Biochemist: The target is a C-type lysozyme inhibitor domain-containing protein from Meiothermus: MRVWILWVLLASFASFESLAQPADVVQRTYRCTGGVQIRAVYQNNFDRVGVVFNNQTYGPLFQVEAASGVKYSDGRASWWTKGSGASEEAFLMSERTGKILAQGCKPVR

The starting binder is a nanobody, numbered sequentially along its chain: QVQLVESGGGMVQPGGSLRLSCAASGFTLSDYYMSWVRRAPGKGPEWVSTISDGGDSTYYADSVKGRFTISRDNAKNTLYLQMNSLKPEDTALYYCAREDFDSERLQFIAYWGQGTQVTVSS

This is the structural model for those sequences.
Amino acid sequence: MRVWILWVLLASFASFESLAQPADVVQRTYRCTGGVQIRAVYQNNFDRVGVVFNNQTYGPLFQVEAASGVKYSDGRASWWTKGSGASEEAFLMSERTGKILAQGCKPVR
Amino acid sequence: QVQLVESGGGMVQPGGSLRLSCAASGFTLSDYYMSWVRRAPGKGPEWVSTISDGGDSTYYADSVKGRFTISRDNAKNTLYLQMNSLKPEDTALYYCAREDFDSERLQFIAYWGQGTQVTVSS
Repeated sequence: MRVWILWVLLASFASFESLAQPADVVQRTYRCTGGVQIRAVYQNNFDRVGVVFNNQTYGPLFQVEAASGVKYSDGRASWWTKGSGASEEAFLMSERTGKILAQGCKPVR
Repeated sequence: QVQLVESGGGMVQPGGSLRLSCAASGFTLSDYYMSWVRRAPGKGPEWVSTISDGGDSTYYADSVKGRFTISRDNAKNTLYLQMNSLKPEDTALYYCAREDFDSERLQFIAYWGQGTQVTVSS
């Protein structure tokens, strides 16, 4: 339990709260080449994504400039999506090594 | 325990500049990616900029790219946002944020302070 000291109206303490409720995110499941599955959780404005792959979590990844599609990165990993709807395809890459971790990822449902 | 205190906001004319500061305590700033987020009147939070834990990678929203510069001084545990060429649409309450992704709840979470008001008006 955190102790609150509320002596100043200019609150010197950081607040902790969820930036998103269930209705404030969009979850998508992707099936990738090789039968692997990725779950992506997008903030509803699509500026951020959290990615779960092989019980490992990547994120928050932040939308960054890309030549095509929508790229999310934290400088260590990236999730890059192209196309929309049924034509959407994405991949997950390690920025540190340049290795593709998952590719050919297409939304299911 | 985690504390973030934003400062340096104020009123400025269009085309002007401001430098925001964020003093962090209760955690080591150099261990975390840090962001600036703003909230304009009647709107939800808008991501502005993010800097990597070492400071070697920086990211900006398109609306501020080329005008705003994020930086950090890890020795002072302080984050900065230099804002140049300010526009009326930059008027907002600005927060520095330590953003995390909660893998158990599949949710984005953040720690932030009270924010500092930036008002750009002629």

Structural biologist: All structures and binding outcomes here are computed predictions, judged by a model's scoring of the interface rather than measured.

Biochemist: What does S52T do in the binder's CDR2?

Structural biologist: It is predicted to bind far better and becomes the baseline. S52 has no stable target contact, while T52 just grazes target D74 and R76. Elsewhere, binder Y33 gains packing against target P60, and binder F108 loses a backbone hydrogen bond to target L19. Threonine's extra methyl group may steady the loop, but such light contacts do not explain so large a gain.

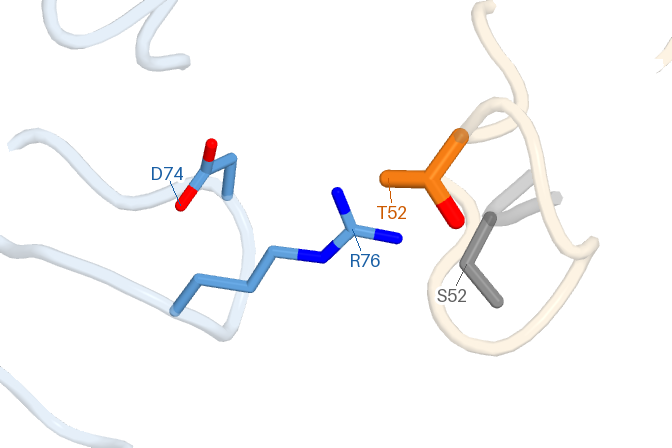
S52T beside target D74 and R76, with the old side chain gray, the new one orange and target residues blue. Dashes in these pictures mark polar contacts in a single prediction; some don't hold up in repeat predictions, and the text doesn't count them.

Biochemist: How does Q107E, in CDR3, compare with that baseline?

Structural biologist: It scores about the same and is not kept. With T52 in place, neither glutamine nor glutamate holds a steady contact with the target, so the new charge has no evident partner. Binder A110 loses its packing against target L19 at no apparent cost.

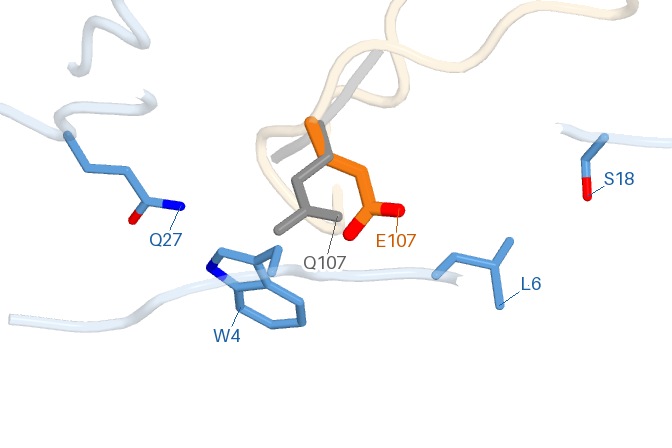
Q107E, shown with target W4, L6, S18 and Q27.

Biochemist: What about G54D+S57F+Q107E, which adds two CDR2 mutations to that one?

Structural biologist: Predicted binding is essentially unchanged, so the baseline stands. Binder G54 only brushes target R76, whereas D54 forms a salt bridge with it. Binder F57 lies against target D74 and G75, which serine hardly reaches, and E107 still has no partner. Added contacts need not make a better design.

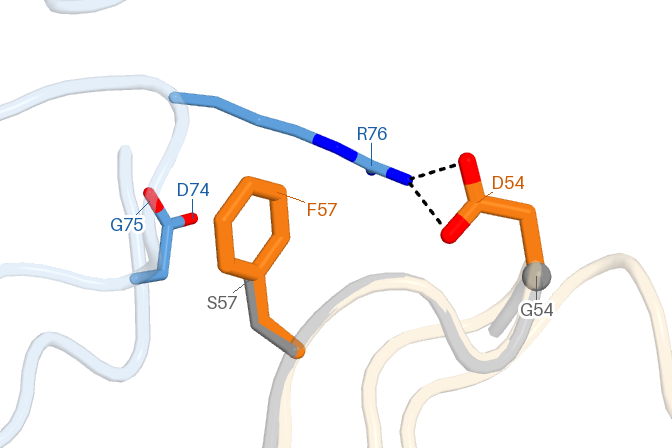
S57F and G54D, shown with target D74, G75 and R76.

Biochemist: And T52H+Y59R+L106Y, spanning CDR2 and CDR3?

Structural biologist: That design is far inferior by the score and is dropped. It has no reliable modelled pose, so I can only describe what is replaced. Binder Y59 rests against target F62, V64 and D74 and hydrogen-bonds to the backbone of D74 and G75. Binder L106 sits on target Q27, R39 and V41, and binder T52 skims target D74 and R76. Losing a well-connected aromatic ring is a plausible cause, but any of the three mutations could contribute.

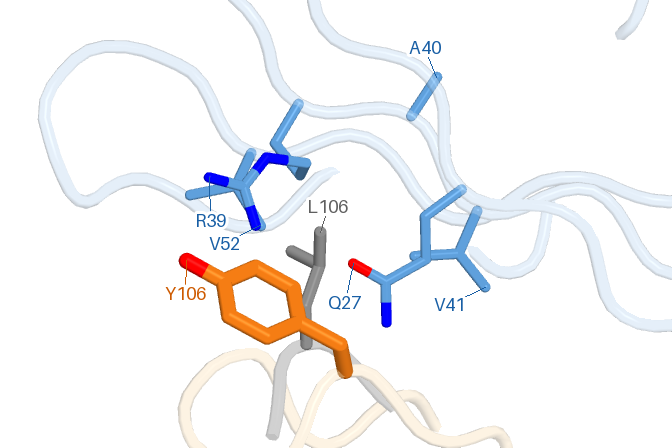
L106Y, shown with target Q27, R39, A40, V41 and V52.

Biochemist: What does G54D do alone?

Structural biologist: It comes out level with the baseline and is not adopted. Aspartate again turns a glancing contact with target R76 into a salt bridge. The attraction may only just repay the cost of taking water away from two charged groups.

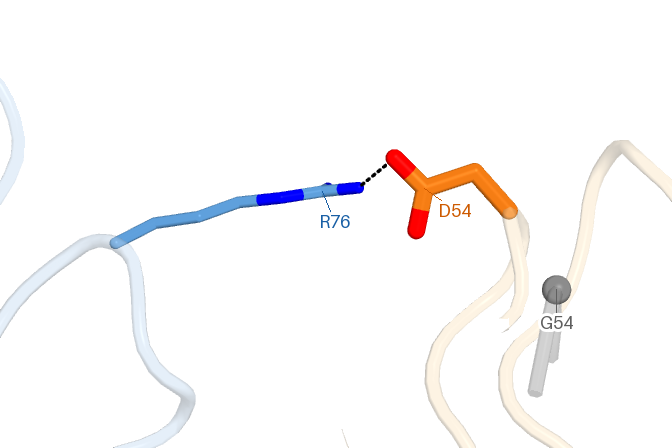
G54D, shown with target R76.

Biochemist: How does Y111R fare, at the end of CDR3?

Structural biologist: The score hardly moves, and tyrosine stays. Its ring lies against target S15 and F16, while arginine only grazes target F13 and F16. Meanwhile binder V37 gains packing with target L19, and binder Y59 gains a hydrogen bond to the backbone of target S73. Either these compensate or the ring contributes little.

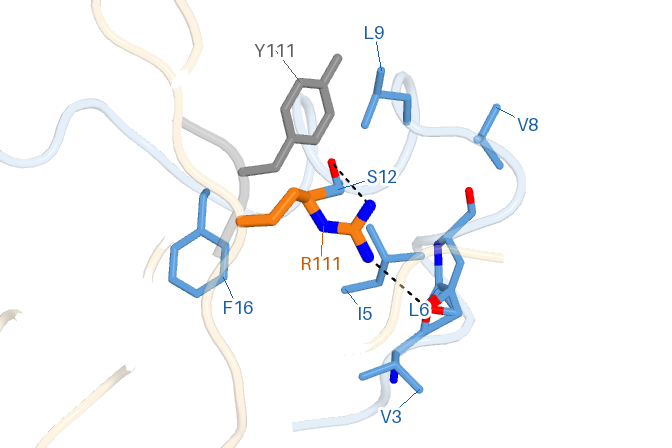
Y111R, shown with target residues including L9, S12 and F16.

Biochemist: What happens with L106W, a larger side chain in CDR3?

Structural biologist: It is predicted to bind about equally well, so leucine remains. Tryptophan covers the same target residues, Q27, R39 and V41, and adds a hydrogen bond from its backbone to Q27. There seems to be room for bulk here, but no reward for it.

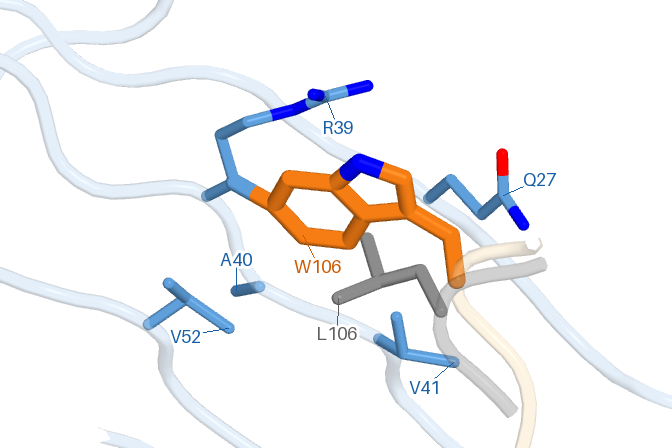
L106W, shown with target Q27, R39, A40, V41 and V52.

Biochemist: And F101L, in the same loop?

Structural biologist: This design is superior by the score, making S52T+F101L the baseline. Phenylalanine contacts target V52 and T57, whereas leucine settles against target G50 and T57. Binder L106 also picks up target A40. Glycine leaves the face of a strand open to close packing, and leucine may fit that surface more easily in this setting.

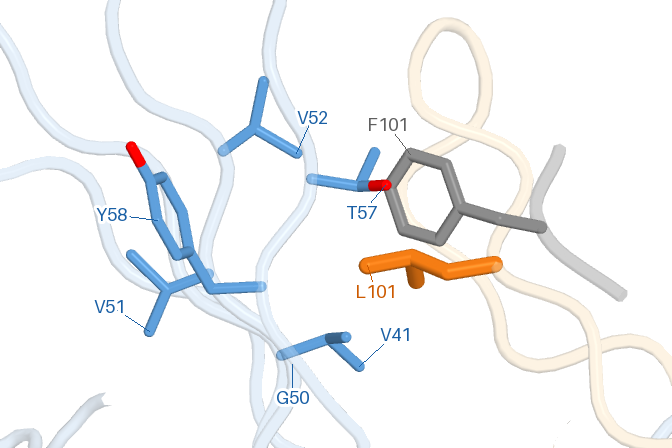
F101L, shown with target V41, G50, V51, V52, T57 and Y58.

Biochemist: What comes of S57Y+D100T+L101F?

Structural biologist: It roughly ties with the baseline and is set aside. Binder Y57 packs against target D74 and G75, which serine only brushes, and CDR3 position 100 has no lasting contact as either residue. F101 keeps leucine's partners and adds target V41, V51 and V52. Other changes run both ways: binder S103 gains a hydrogen bond to target T57, for instance, while binder D56 loses a salt bridge to target R76. The individual effects cannot be separated.

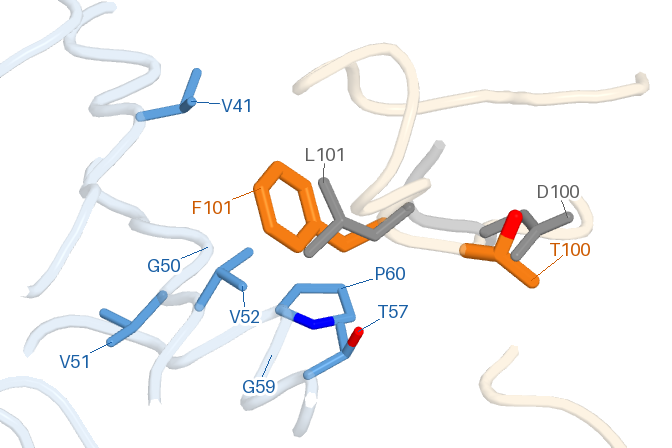
L101F and D100T, shown with target V41, G50, V51, V52, T57, G59 and P60.

Biochemist: How about S57F by itself?

Structural biologist: There is no real change in predicted binding, and serine stays. The ring makes fuller contact with target D74 and G75, while binder W112 loses its packing with target F16. Covering this polar target loop with a hydrophobic ring probably earns little.

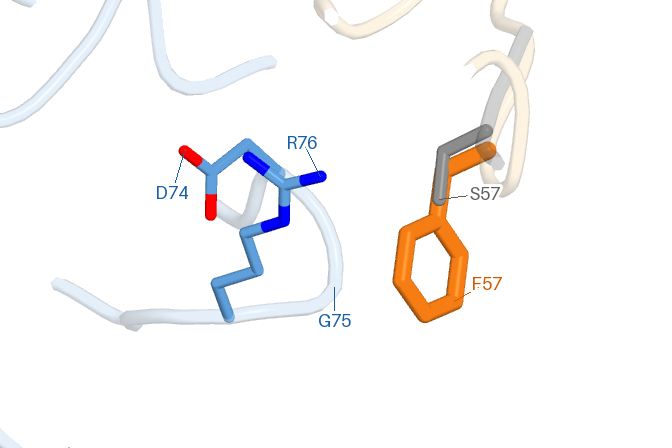
S57F, shown with target D74, G75 and R76.

Biochemist: What about G54D+L101F+A110K?

Structural biologist: It is predicted to bind better. With F101 restored, the baseline becomes S52T+G54D+A110K. Binder D54 forms a salt bridge with target R76 as binder D56 loses its own, and F101 adds target V41 to leucine's contacts. In CDR3, A110 rests on target L19, but K110 has no steady partner.

Elsewhere, target R39 gains a hydrogen bond from binder S103 and a salt bridge from binder E104, and the binder's framework P45 meets target F46. Binder S103 lets go of target V52, and binder R105 of target Q27. CDR3 may be settling into a more favorable arrangement, but the credit belongs to the three mutations together.

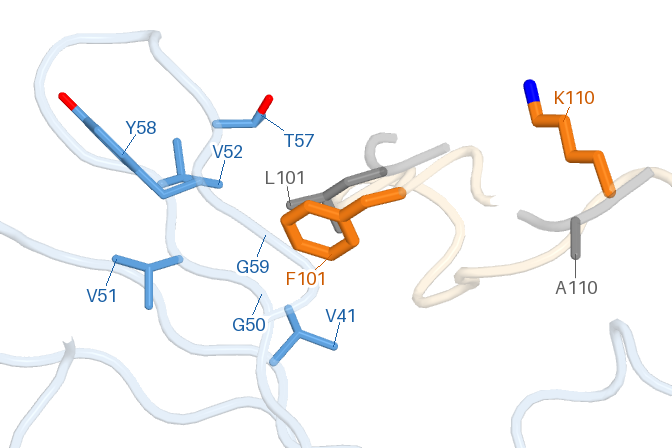
L101F and A110K, shown with target V41, G50, V51, V52, T57, Y58 and G59.

Biochemist: What does Q107E do on this baseline?

Structural biologist: Again it scores about the same and is not kept. Here glutamine hydrogen-bonds to the backbone of target A20, and glutamate gives that up without a replacement. The bond appears to be dispensable.

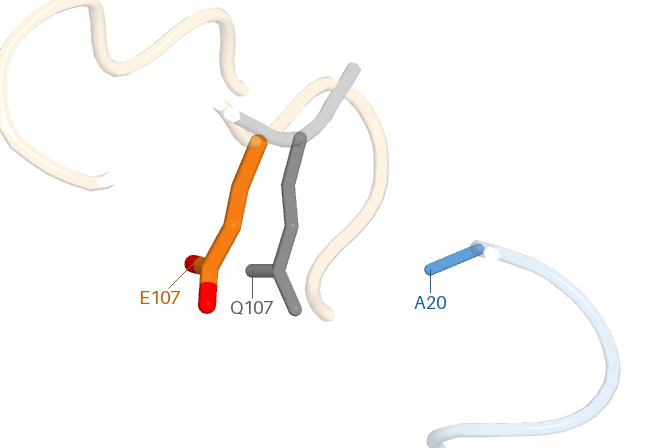
Q107E, shown with target A20.

Biochemist: And Y33K, in CDR1?

Structural biologist: The two designs are comparable by the score, so tyrosine is retained. Both side chains pack against target P60 and D74, with lysine replacing the hydrogen bond to D74 by a salt bridge. The binder's framework R39 and P45 also gain contacts with target E17. Lysine's hydrocarbon stem and charged tip seem able to stand in for the ring and hydroxyl.

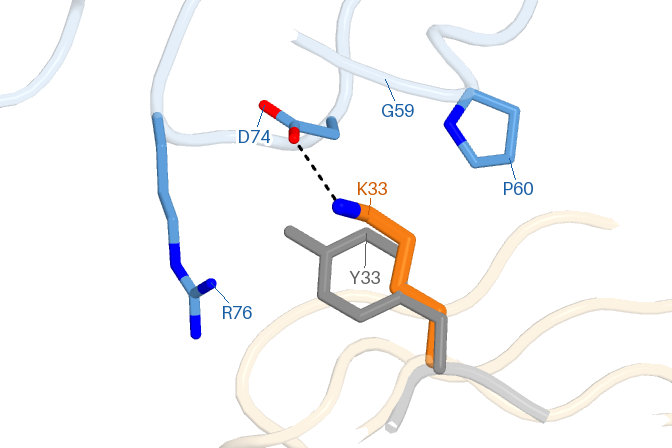
Y33K, shown with target G59, P60, D74 and R76.

Biochemist: How does S57F+S103A+I109R turn out?

Structural biologist: Predicted binding is far worse, and the baseline holds. In CDR3, alanine cannot make serine's hydrogen bond to target R39 and only skims target V52 and T57. Binder I109 lightly touches target A20, F46 and R48, whereas R109 finds no stable contact. F57 covers target D74 and G75 as before. The pose shifts, and although binder L106 gains packing with target R39, binder E104 loses its salt bridge there.

S57F alone is neutral on an earlier baseline, so suspicion falls on the CDR3 pair. Removing the hydroxyl could hurt, as could placing a positive charge near target R48, but neither is isolated.

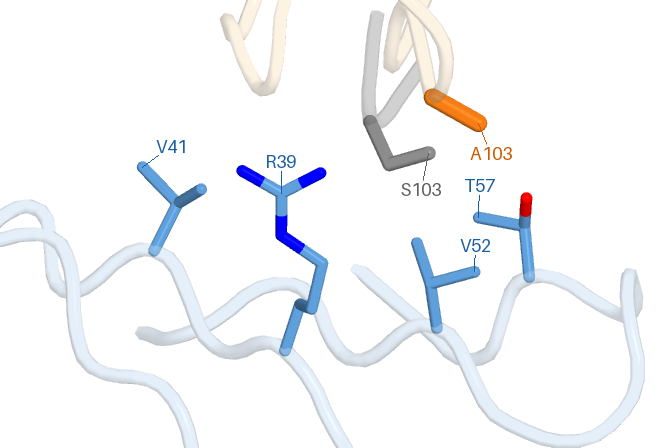
S103A, shown with target R39, V41, V52 and T57.

Biochemist: What is the result for T50L+D54W+F108M?

Structural biologist: It is inferior by a wide margin in the score and is discarded. In CDR2, L50 keeps threonine's contact with target F62 and adds target P60, while W54 trades the salt bridge with target R76 for a faint touch. In CDR3, F108 spans target V41, Q43, R48, V49, G50 and P60, and methionine no longer reaches the last two. Binder V37 and P45 also come off target F46, and binder Y33 off target P60. A flexible chain may fill this site less well than a flat ring, though the larger residue at binder position 50 could also unsettle its neighbors.

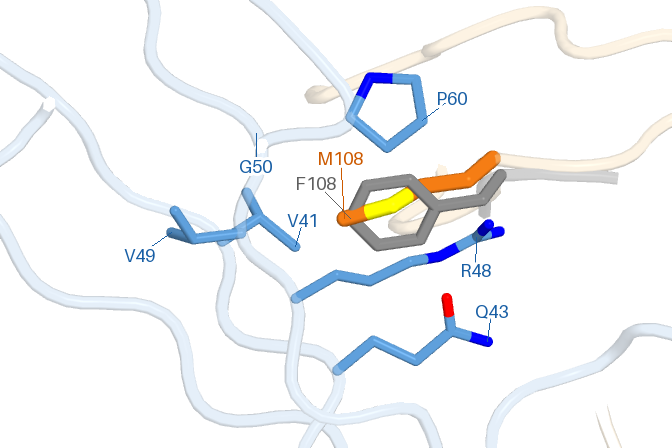
F108M, shown with target V41, Q43, R48, V49, G50 and P60.

Biochemist: What happens with the reversal D54G?

Structural biologist: Predicted binding stays about where it is, and the baseline keeps D54. Glycine loses the salt bridge to target R76, but binder D56 takes it up, which may cushion the loss. G54D is thus neutral in both directions and unlikely to explain the gain from G54D+L101F+A110K. That points toward A110K, perhaps together with F101, although lysine's own contacts offer no explanation.

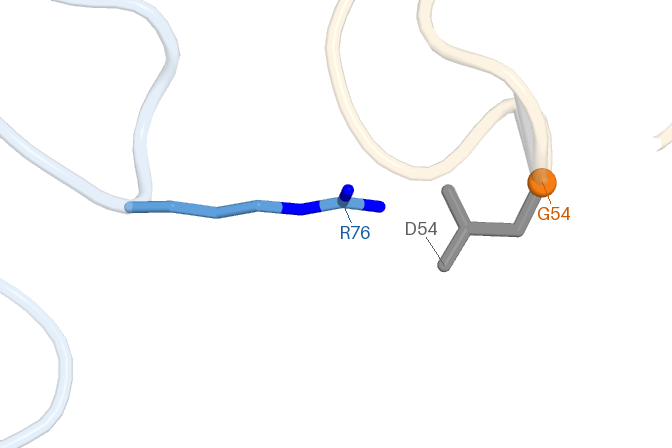
D54G, shown with target R76.

Biochemist: And F101Y, which adds a hydroxyl to the ring?

Structural biologist: It is predicted to bind worse, so phenylalanine stays. Tyrosine still packs against target G50 and T57 and gains a hydrogen bond to the G50 backbone, but it exchanges target V41 for G59. Binder S103 and E104 both lose their bonds to target R39, and binder L106 leaves target Q27. Satisfying the hydroxyl may reposition the ring at the expense of the rest of the loop.

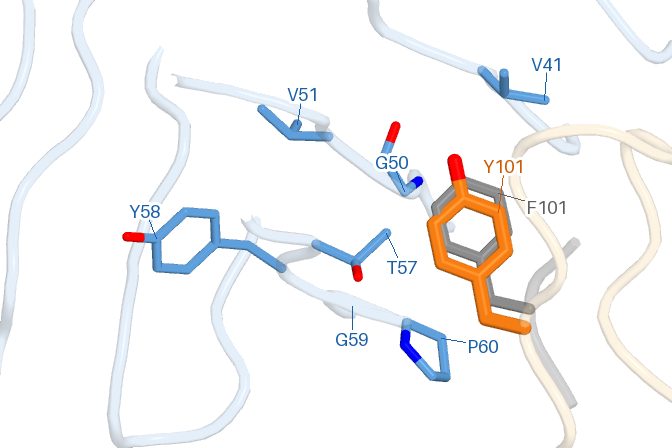
F101Y, shown with target V41, G50, V51, T57, Y58, G59 and P60.

Biochemist: Which design is best overall?

Structural biologist: S52T+G54D+A110K, which is predicted to bind far better than the start and has a confidently modelled interface. Its sequence is: QVQLVESGGGMVQPGGSLRLSCAASGFTLSDYYMSWVRRAPGKGPEWVSTITDDGDSTYYADSVKGRFTISRDNAKNTLYLQMNSLKPEDTALYYCAREDFDSERLQFIKYWGQGTQVTVSS

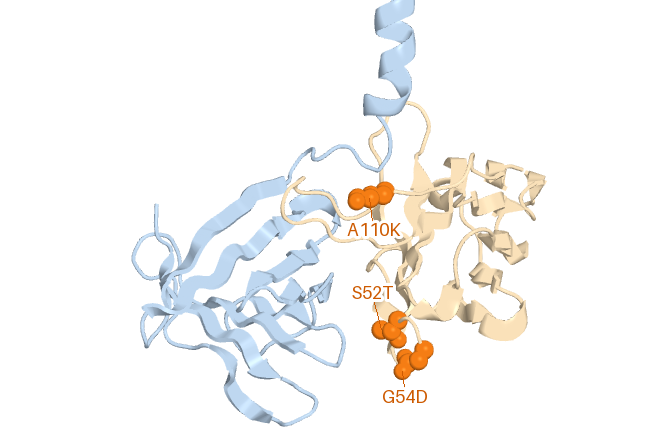
The whole final complex, with the target pale blue, the binder pale orange and the side chains that differ from the start as orange spheres.

Biochemist: So what does this target want from a binder?

Structural biologist: The predictions favor hydrophobic CDR3 side chains against the target strands around V41 and G50. In the binder, that means phenylalanine or leucine at 101, depending on context, leucine or tryptophan at 106, and probably phenylalanine at 108. Polar partners flank this patch, with binder E99 meeting target R48, and binder S103 and E104 meeting target R39. The binder's framework V37, P45, W47 and W112 together cover target L19, F46 and F62.

In CDR2, threonine at 52 is the clearest single preference. Binder Y59 lies along target F62, V64 and D74, and binder position 33 can meet target P60 and D74 with either tyrosine or lysine. An aspartate faces target R76, apparently as usefully from binder position 56 as from 54. Binder K110 is favored as part of a combination.

The predictions show no benefit from aromatics at binder position 57 or glutamate at 107. They disfavor tyrosine at 101, and strongly disfavor T52H+Y59R+L106Y, S57F+S103A+I109R and T50L+D54W+F108M, without singling out one culprit in each.